Biochemist: The target is a DUF3870 domain-containing protein from Eubacteriales: MKYPNNSILVVGQAKPSRDDAIYMTHGEFYISLVVERDSGWILDVECNTILSVTSDFVASMFVGKNLRTDLQVLEAEIRSRYFALTQKPLIACMKDAYHRYIAVTGEN

The starting binder is a nanobody: EVQLVESGGGLVQPGRSLTLSCAASGFPVSRVLIGWYRQAPGKQRELVAAIVFQNIMYADSVKGRFTISRDNAKNSIYLQMNSLRPEDTALYYCAALFLRSGEGYWGQGTQVTVSS

The two are predicted to dock like this:
Amino acid sequence: MKYPNNSILVVGQAKPSRDDAIYMTHGEFYISLVVERDSGWILDVECNTILSVTSDFVASMFVGKNLRTDLQVLEAEIRSRYFALTQKPLIACMKDAYHRYIAVTGEN
Amino acid sequence: EVQLVESGGGLVQPGRSLTLSCAASGFPVSRVLIGWYRQAPGKQRELVAAIVFQNIMYADSVKGRFTISRDNAKNSIYLQMNSLRPEDTALYYCAALFLRSGEGYWGQGTQVTVSS
């Protein structure tokens, strides 16, 4: 049995900066969030990083946070703990995923 | 083999306390999202409380009354339920979600009935 029936998938994406886009083969950064629909709890996370340790570290920051209420906490954690060229893309991906979540659930 | 075994359910009066236990086998509880869901008759199953990594999640309806804990040595989780109300009456399930794969496992459930 896969994820709970009341969960949804939201995918945030961000266009890398001009310099990042030149060096990235796919051109965009993505984060997939499995979110419990009504509560906003983040149940699982994966992003399109090359190395699994990087994706696992991102998951450790996000899983168990609440997408409705914890954007500022998550942004602060990313800025203080995630040192990569994808730091700003990750923050943008998170915010894009939030907006998609709000659009799907009808909450503002 | 993955197994989740709940215990501690029962009939209690409003305002009383109850402790649920879930013993896990086949995987370490420290490596999964693990917690408690409940389902009242005619309602959808809802998250009550869960632990993953250093994060703890609570439903708004139970914050301040329920406390989840994890004991890695006993490979178990617990739900301390204080100030129980009739609306807490439900079948309580221990559930584990394996990250990345998205595989989920449920216990059989333990009934909690809060009634005078």

Where do they meet?

Structural biologist: The structures and binding outcomes here are all computed, not measured. Numbering runs sequentially along each chain, without an antibody scheme. The binder's CDR2 loop covers target Trp41, Ser60, Val63 and Gly64, while CDR1 touches target Leu43. CDR3 reaches target Leu43, Asp44, Asp56 and the N-terminal residues.

Biochemist: Our reference is the best design so far, initially the starting one. With the binder swap Tyr58Leu, does the predicted hold change?

Structural biologist: Yes, it is predicted to hold better, and becomes the reference. Either residue at this CDR2 position only grazes target Trp41, and binder Trp106 loses its packing against target Met1, so the contacts don't explain the gain.

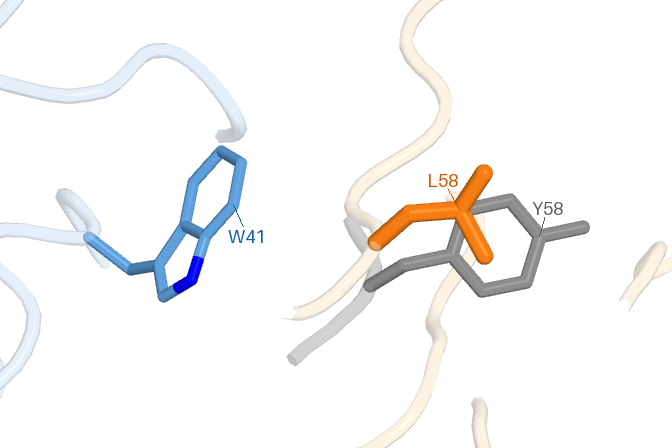
Tyr58Leu beside target Trp41, with the old side chain gray, the new one orange and target residues blue. Dashes in these pictures mark polar contacts in a single prediction; the text follows the consensus of the predictions, so the two can differ.

Biochemist: Compared with the reference, does Ser101Thr improve predicted binding?

Structural biologist: No, modelled binding is on a par, so Ser101 stays. Both CDR3 residues hydrogen-bond to target Lys2 through their backbone, which may make the extra methyl group unimportant.

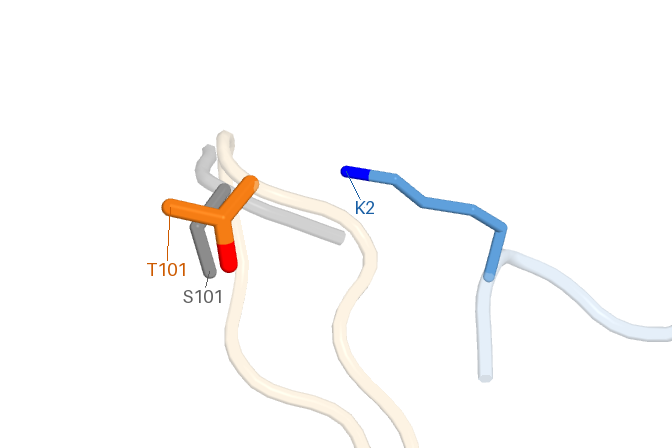
Ser101Thr beside target Lys2.

Biochemist: Is Leu58Gln harmful or helpful?

Structural biologist: Neither, by the prediction. Polar glutamine brushes target Trp41 just as leucine does, suggesting that this position needn't be hydrophobic. Leu58 stays.

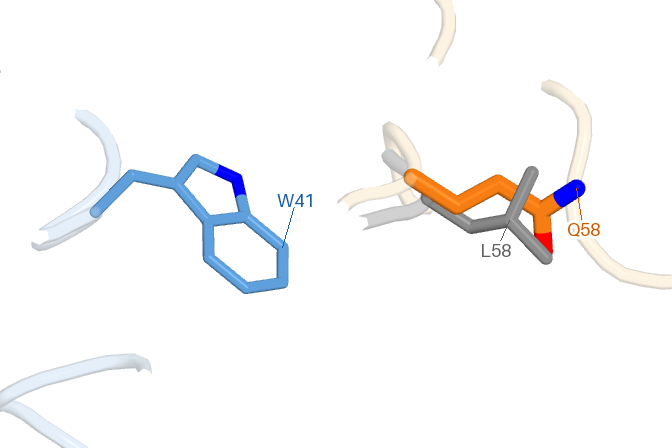
Leu58Gln beside target Trp41.

Biochemist: If we swap in Leu99Asp, does the modelled grip change?

Structural biologist: Yes, it is predicted to weaken greatly. Leu99 in CDR3 rests against target Asp44 and Val63, while the aspartate design has no reliable placement. A carboxylate would probably repel Asp44 and make a poor partner for nonpolar Val63.

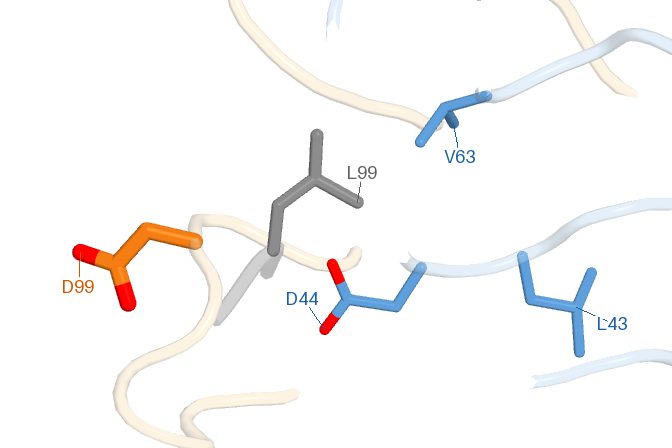
Leu99Asp with target Leu43, Asp44 and Val63.

Biochemist: Does combining Phe53Tyr, Leu58Gln, Gly102Ser and Gly104Asn improve on the reference?

Structural biologist: No, predicted binding declines, and the binder's position becomes uncertain. In the reference, Phe53 lies against target Ser60 and Val63, while Gly102 and Gly104 make backbone hydrogen bonds with target Tyr3 and Met1, respectively. Leu58Gln is neutral alone, casting suspicion on the added ring hydroxyl or the lost glycine flexibility, but this design can't separate them.

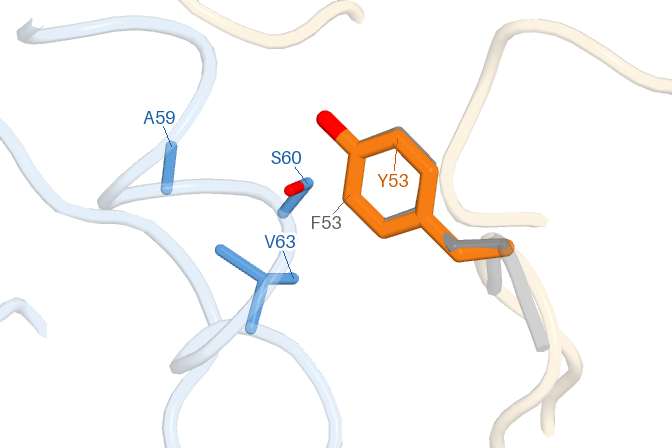
Phe53Tyr with target Ala59, Ser60 and Val63.

Biochemist: Does Leu58Val hurt or help?

Structural biologist: Neither, as modelled. Valine also just skims target Trp41, and binder Leu97 slips off target Leu43 at no evident cost. Leucine, glutamine and valine seem interchangeable at this peripheral position, and the reference stands.

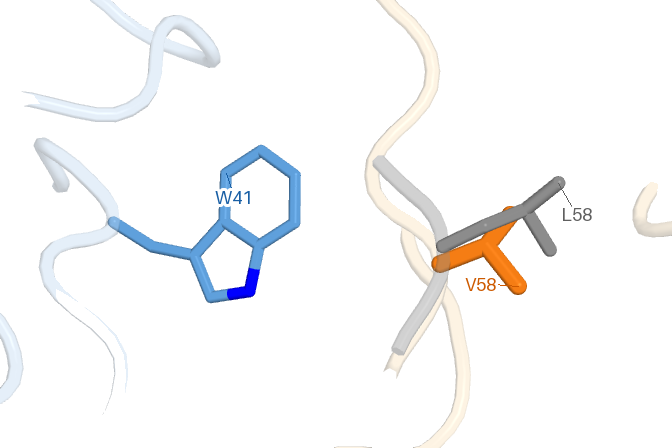
Leu58Val beside target Trp41.

Biochemist: With Gly104Ser, is the binder expected to hold any differently?

Structural biologist: Not really; the prediction is much the same, so Gly104 stays. Serine keeps the backbone bond to target Met1 and adds hydrogen bonds to the backbones of target Met1 and Lys2. These may merely replace bonds to water.

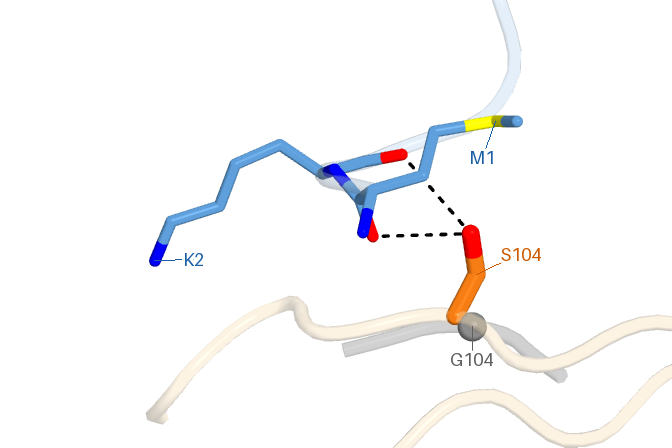
Gly104Ser with target Met1 and Lys2.

Biochemist: Against the reference, do Leu33Thr, Leu99Phe, Gly102Gln and Glu103Arg together improve predicted binding?

Structural biologist: No, computed binding falls sharply, leaving no trustworthy arrangement. Beforehand, binder Leu33 touches target Leu43, Leu99 meets target Asp44 and Val63, Gly102 bonds to target Tyr3, and Glu103 grazes the target's N-terminus. Hydrophobic packing, bulk, flexibility and charge all change together, so no single swap takes the blame.

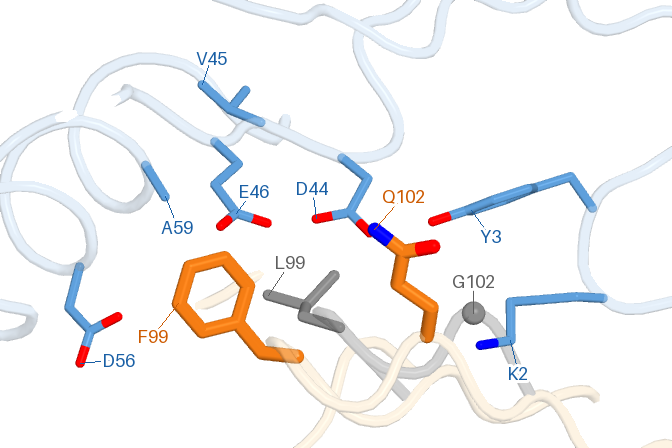
Leu99Phe and Gly102Gln with target residues including Lys2, Tyr3, Asp44 and Asp56.

Biochemist: Is Glu103Gln harmful or helpful?

Structural biologist: Apparently neither, in the prediction. Glutamate only brushes target Met1 and Lys2, and glutamine makes no lasting contact, so the charge seems dispensable. Binder Arg100 gains a hydrogen bond to target Ser55 without evident benefit. Glu103 stays.

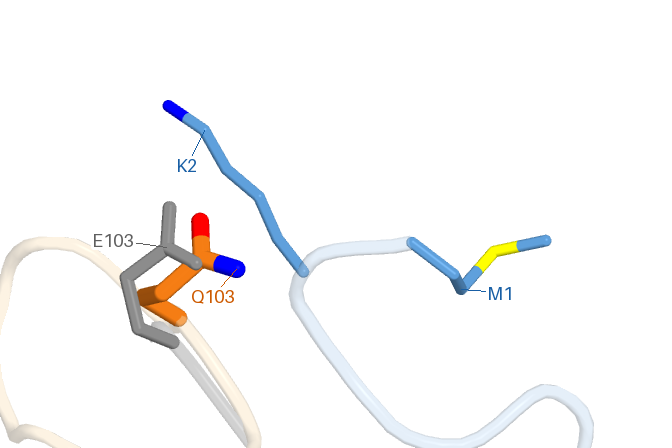
Glu103Gln with target Met1 and Lys2.

Biochemist: If we swap in Met57Ser, does the predicted hold differ?

Structural biologist: Yes, the modelled hold is far weaker. Met57 in CDR2 lies against target Trp41 and Gly64, whereas the serine design can't be placed with confidence. A short, polar side chain probably can't reach across and cover that tryptophan ring.

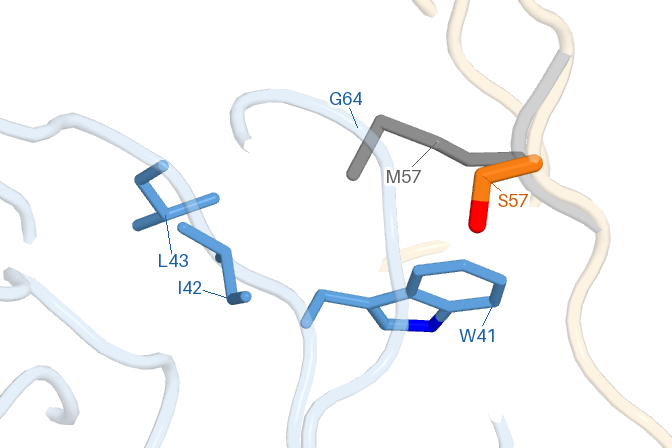
Met57Ser laid onto the reference's pose, with target Trp41, Ile42, Leu43 and Gly64.

Biochemist: Does the Asn55Glu design improve on the reference?

Structural biologist: No, predicted binding declines steeply. Asn55 in CDR2 hydrogen-bonds to target Lys65 and the backbone of Val63, and sits against Gly64. With glutamate, no dependable pose emerges. Despite the nearby lysine's positive charge, the extra length and the loss of the amide hydrogen-bond donor probably spoil the fit.

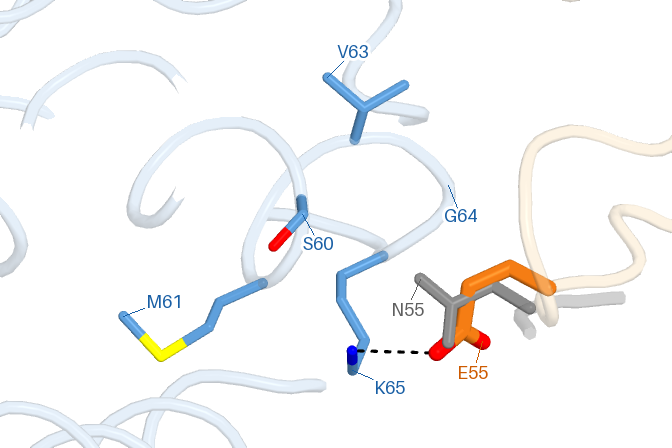
Asn55Glu with target residues including Val63, Gly64 and Lys65.

Biochemist: Does Val52Leu hurt or help?

Structural biologist: It is predicted to hurt badly. Val52 in CDR2 nestles against target Val63, and with leucine the binding arrangement is unresolved. Both are hydrophobic, so size or branching is the likely problem.

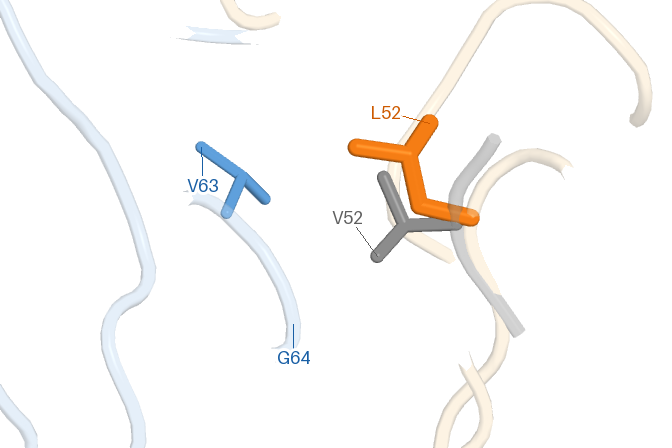
Val52Leu with target Val63 and Gly64.

Biochemist: With Met57Leu, does the modelled grip change?

Structural biologist: Yes, it is predicted to loosen, so Met57 stays. Methionine's packing against target Trp41 and Gly64 gives way to an uncertain pose. Leucine is nonpolar but shorter and branched; together with the serine result, that suggests reach and flexibility matter here.

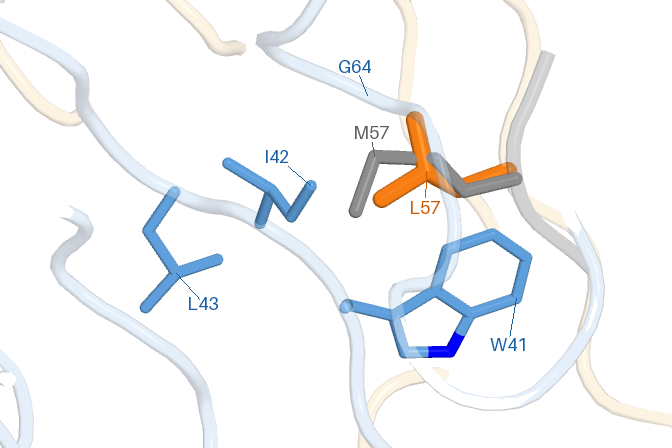
Met57Leu with target Trp41, Ile42, Leu43 and Gly64.

Biochemist: Compared with the reference, does Gly104Val improve predicted binding?

Structural biologist: Yes, computed binding improves, and this becomes the reference. Valine retains the backbone bond to target Met1 and adds packing against target Tyr3. Covering that aromatic side chain plausibly offers a hydrophobic gain that glycine and serine can't.

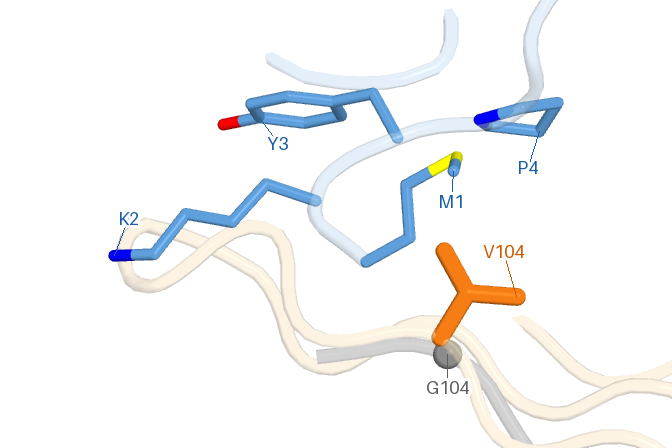
Gly104Val with target Met1, Lys2, Tyr3 and Pro4.

Biochemist: Is the combination of Arg31Lys, Phe53Leu, Leu97Ile and Leu99Tyr harmful or helpful?

Structural biologist: Helpful, by the prediction, and all four enter the reference. Position 31 in CDR1 makes no persistent contact either way. Leu53 keeps target Ser60 but gives up Val63, and Ile97 keeps target Leu43 but gives up Tyr3. Tyr99 spans target Asp44 and Val63, where the preceding reference's leucine meets only Asp44; a ring bearing a hydroxyl may suit that mixed surface.

Elsewhere, binder Arg100 trades a hydrogen bond to target Ser55 for packing against Ser55 and Ala59, and binder Val104 settles against target Lys2. Binder Ser101 and Gly102 lose their backbone bonds to the target. The gain belongs to the set as a whole.

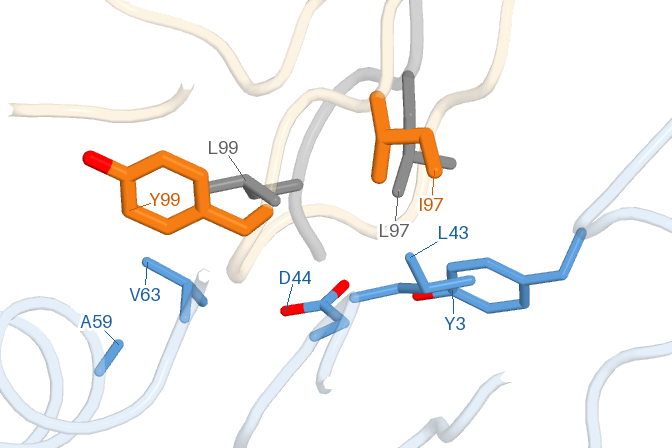
Leu99Tyr and Leu97Ile with target Tyr3, Leu43, Asp44, Ala59 and Val63.

Biochemist: If we swap in Pro28Thr, Ile97Leu, Tyr99Leu and Ser101Lys, does the predicted hold change?

Structural biologist: Yes, the modelled hold weakens, so none is kept. Position 28 has no stable contact before or after. Leu97 meets target Tyr3 instead of Leu43, Leu99 only skims the surface tyrosine packs against, and Lys101 brushes target Asp44 where serine has no lasting partner. Looser packing at 97 and 99 is a plausible cause, though neither swap is isolated.

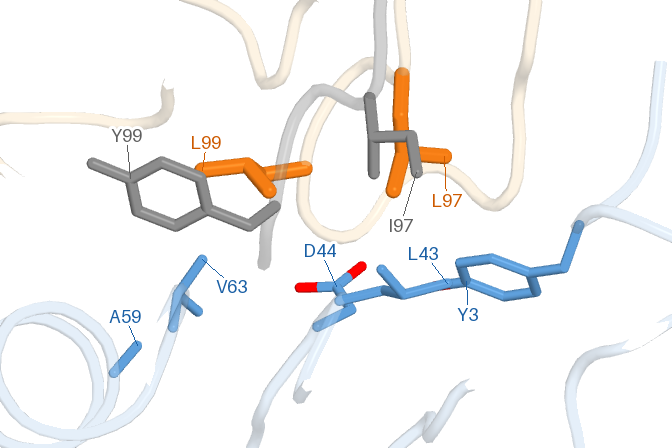
Tyr99Leu and Ile97Leu with target Tyr3, Leu43, Asp44, Ala59 and Val63.

Biochemist: Does Leu53Arg improve on the reference?

Structural biologist: No, predicted binding is far worse. Arginine still touches target Ser60, but binder Ile97, Arg100 and Val104 lose their packing against target Leu43, Ala59 and Lys2, respectively. The backbone bonds from binder Ser101 and Gly102 return without rescuing it. A long, charged side chain may shift how the binder sits.

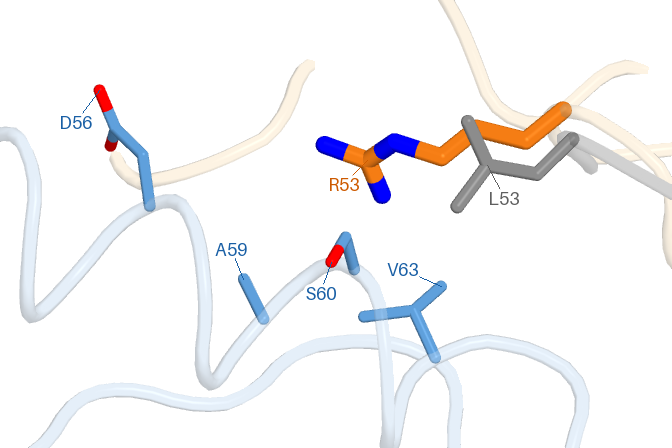
Leu53Arg with target Asp56, Ala59, Ser60 and Val63.

Biochemist: Is Leu53Phe harmful or helpful?

Structural biologist: Harmful, as computed, so Leu53 stays. Phenylalanine reaches target Ala59 and Val63 as well as Ser60, and backbone bonds to the target's N-terminus return. However, binder Ile97 leaves target Leu43, and binder Tyr99 leaves target Asp44 and Val63. This lone reversal supports leucine in this background, perhaps because it leaves room for CDR3 to pack.

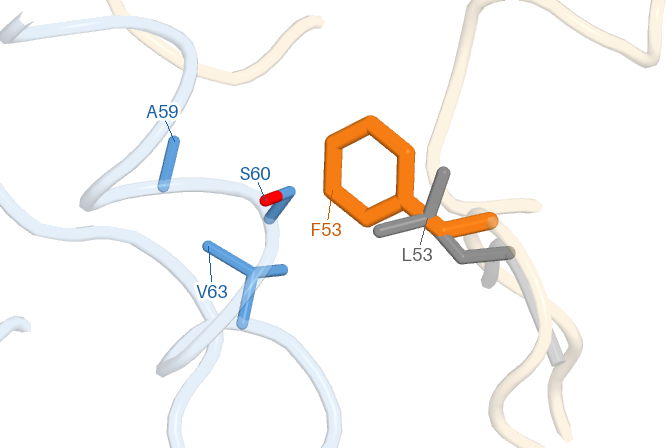
Leu53Phe with target Ala59, Ser60 and Val63.

Biochemist: Which design comes out best overall?

Structural biologist: The one carrying Arg31Lys, Phe53Leu, Tyr58Leu, Leu97Ile, Leu99Tyr and Gly104Val. It is predicted to bind far better than the start, with moderate confidence in its interface. Its sequence is: EVQLVESGGGLVQPGRSLTLSCAASGFPVSKVLIGWYRQAPGKQRELVAAIVLQNIMLADSVKGRFTISRDNAKNSIYLQMNSLRPEDTALYYCAAIFYRSGEVYWGQGTQVTVSS

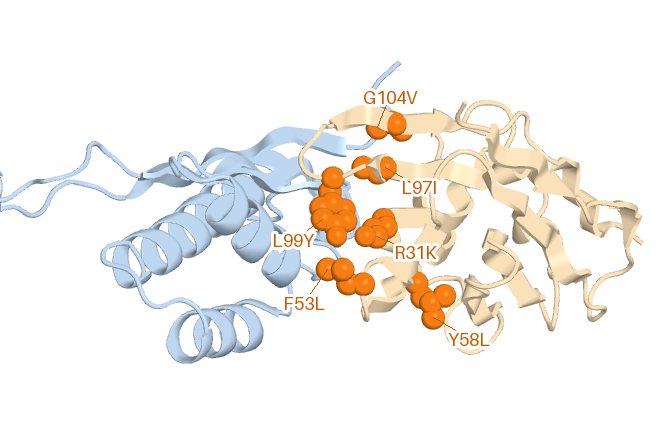
The final complex, with the target pale blue, the binder pale orange and side chains that differ from the start as orange spheres.

Biochemist: So what does this target want from a binder?

Structural biologist: The predictions favor a closely fitted CDR2: compact Val52 against target Val63, the Asn55 amide bonding to that residue's backbone, and long, flexible Met57 across target Trp41 and Gly64. Beside target Ser60, they favor medium-sized, aliphatic Leu53.

In CDR3, they favor small, hydrophobic Val104 on target Tyr3. Ile97 on target Leu43 and aromatic Tyr99 across target Asp44 and Val63 look favorable too, though only in combined swaps. Binder Arg100 forms a salt bridge with target Asp56 in both the starting and final designs, but is never varied. Binder positions 58, 101 and 103 tolerate some substitution.

The predictions argue against acidic residues at binder positions 55 and 99, serine or leucine at 57, leucine at 52, and arginine or phenylalanine at 53 in the final background. Overall, they favor well-fitted packing over simply adding hydrogen bonds to the target's N-terminus.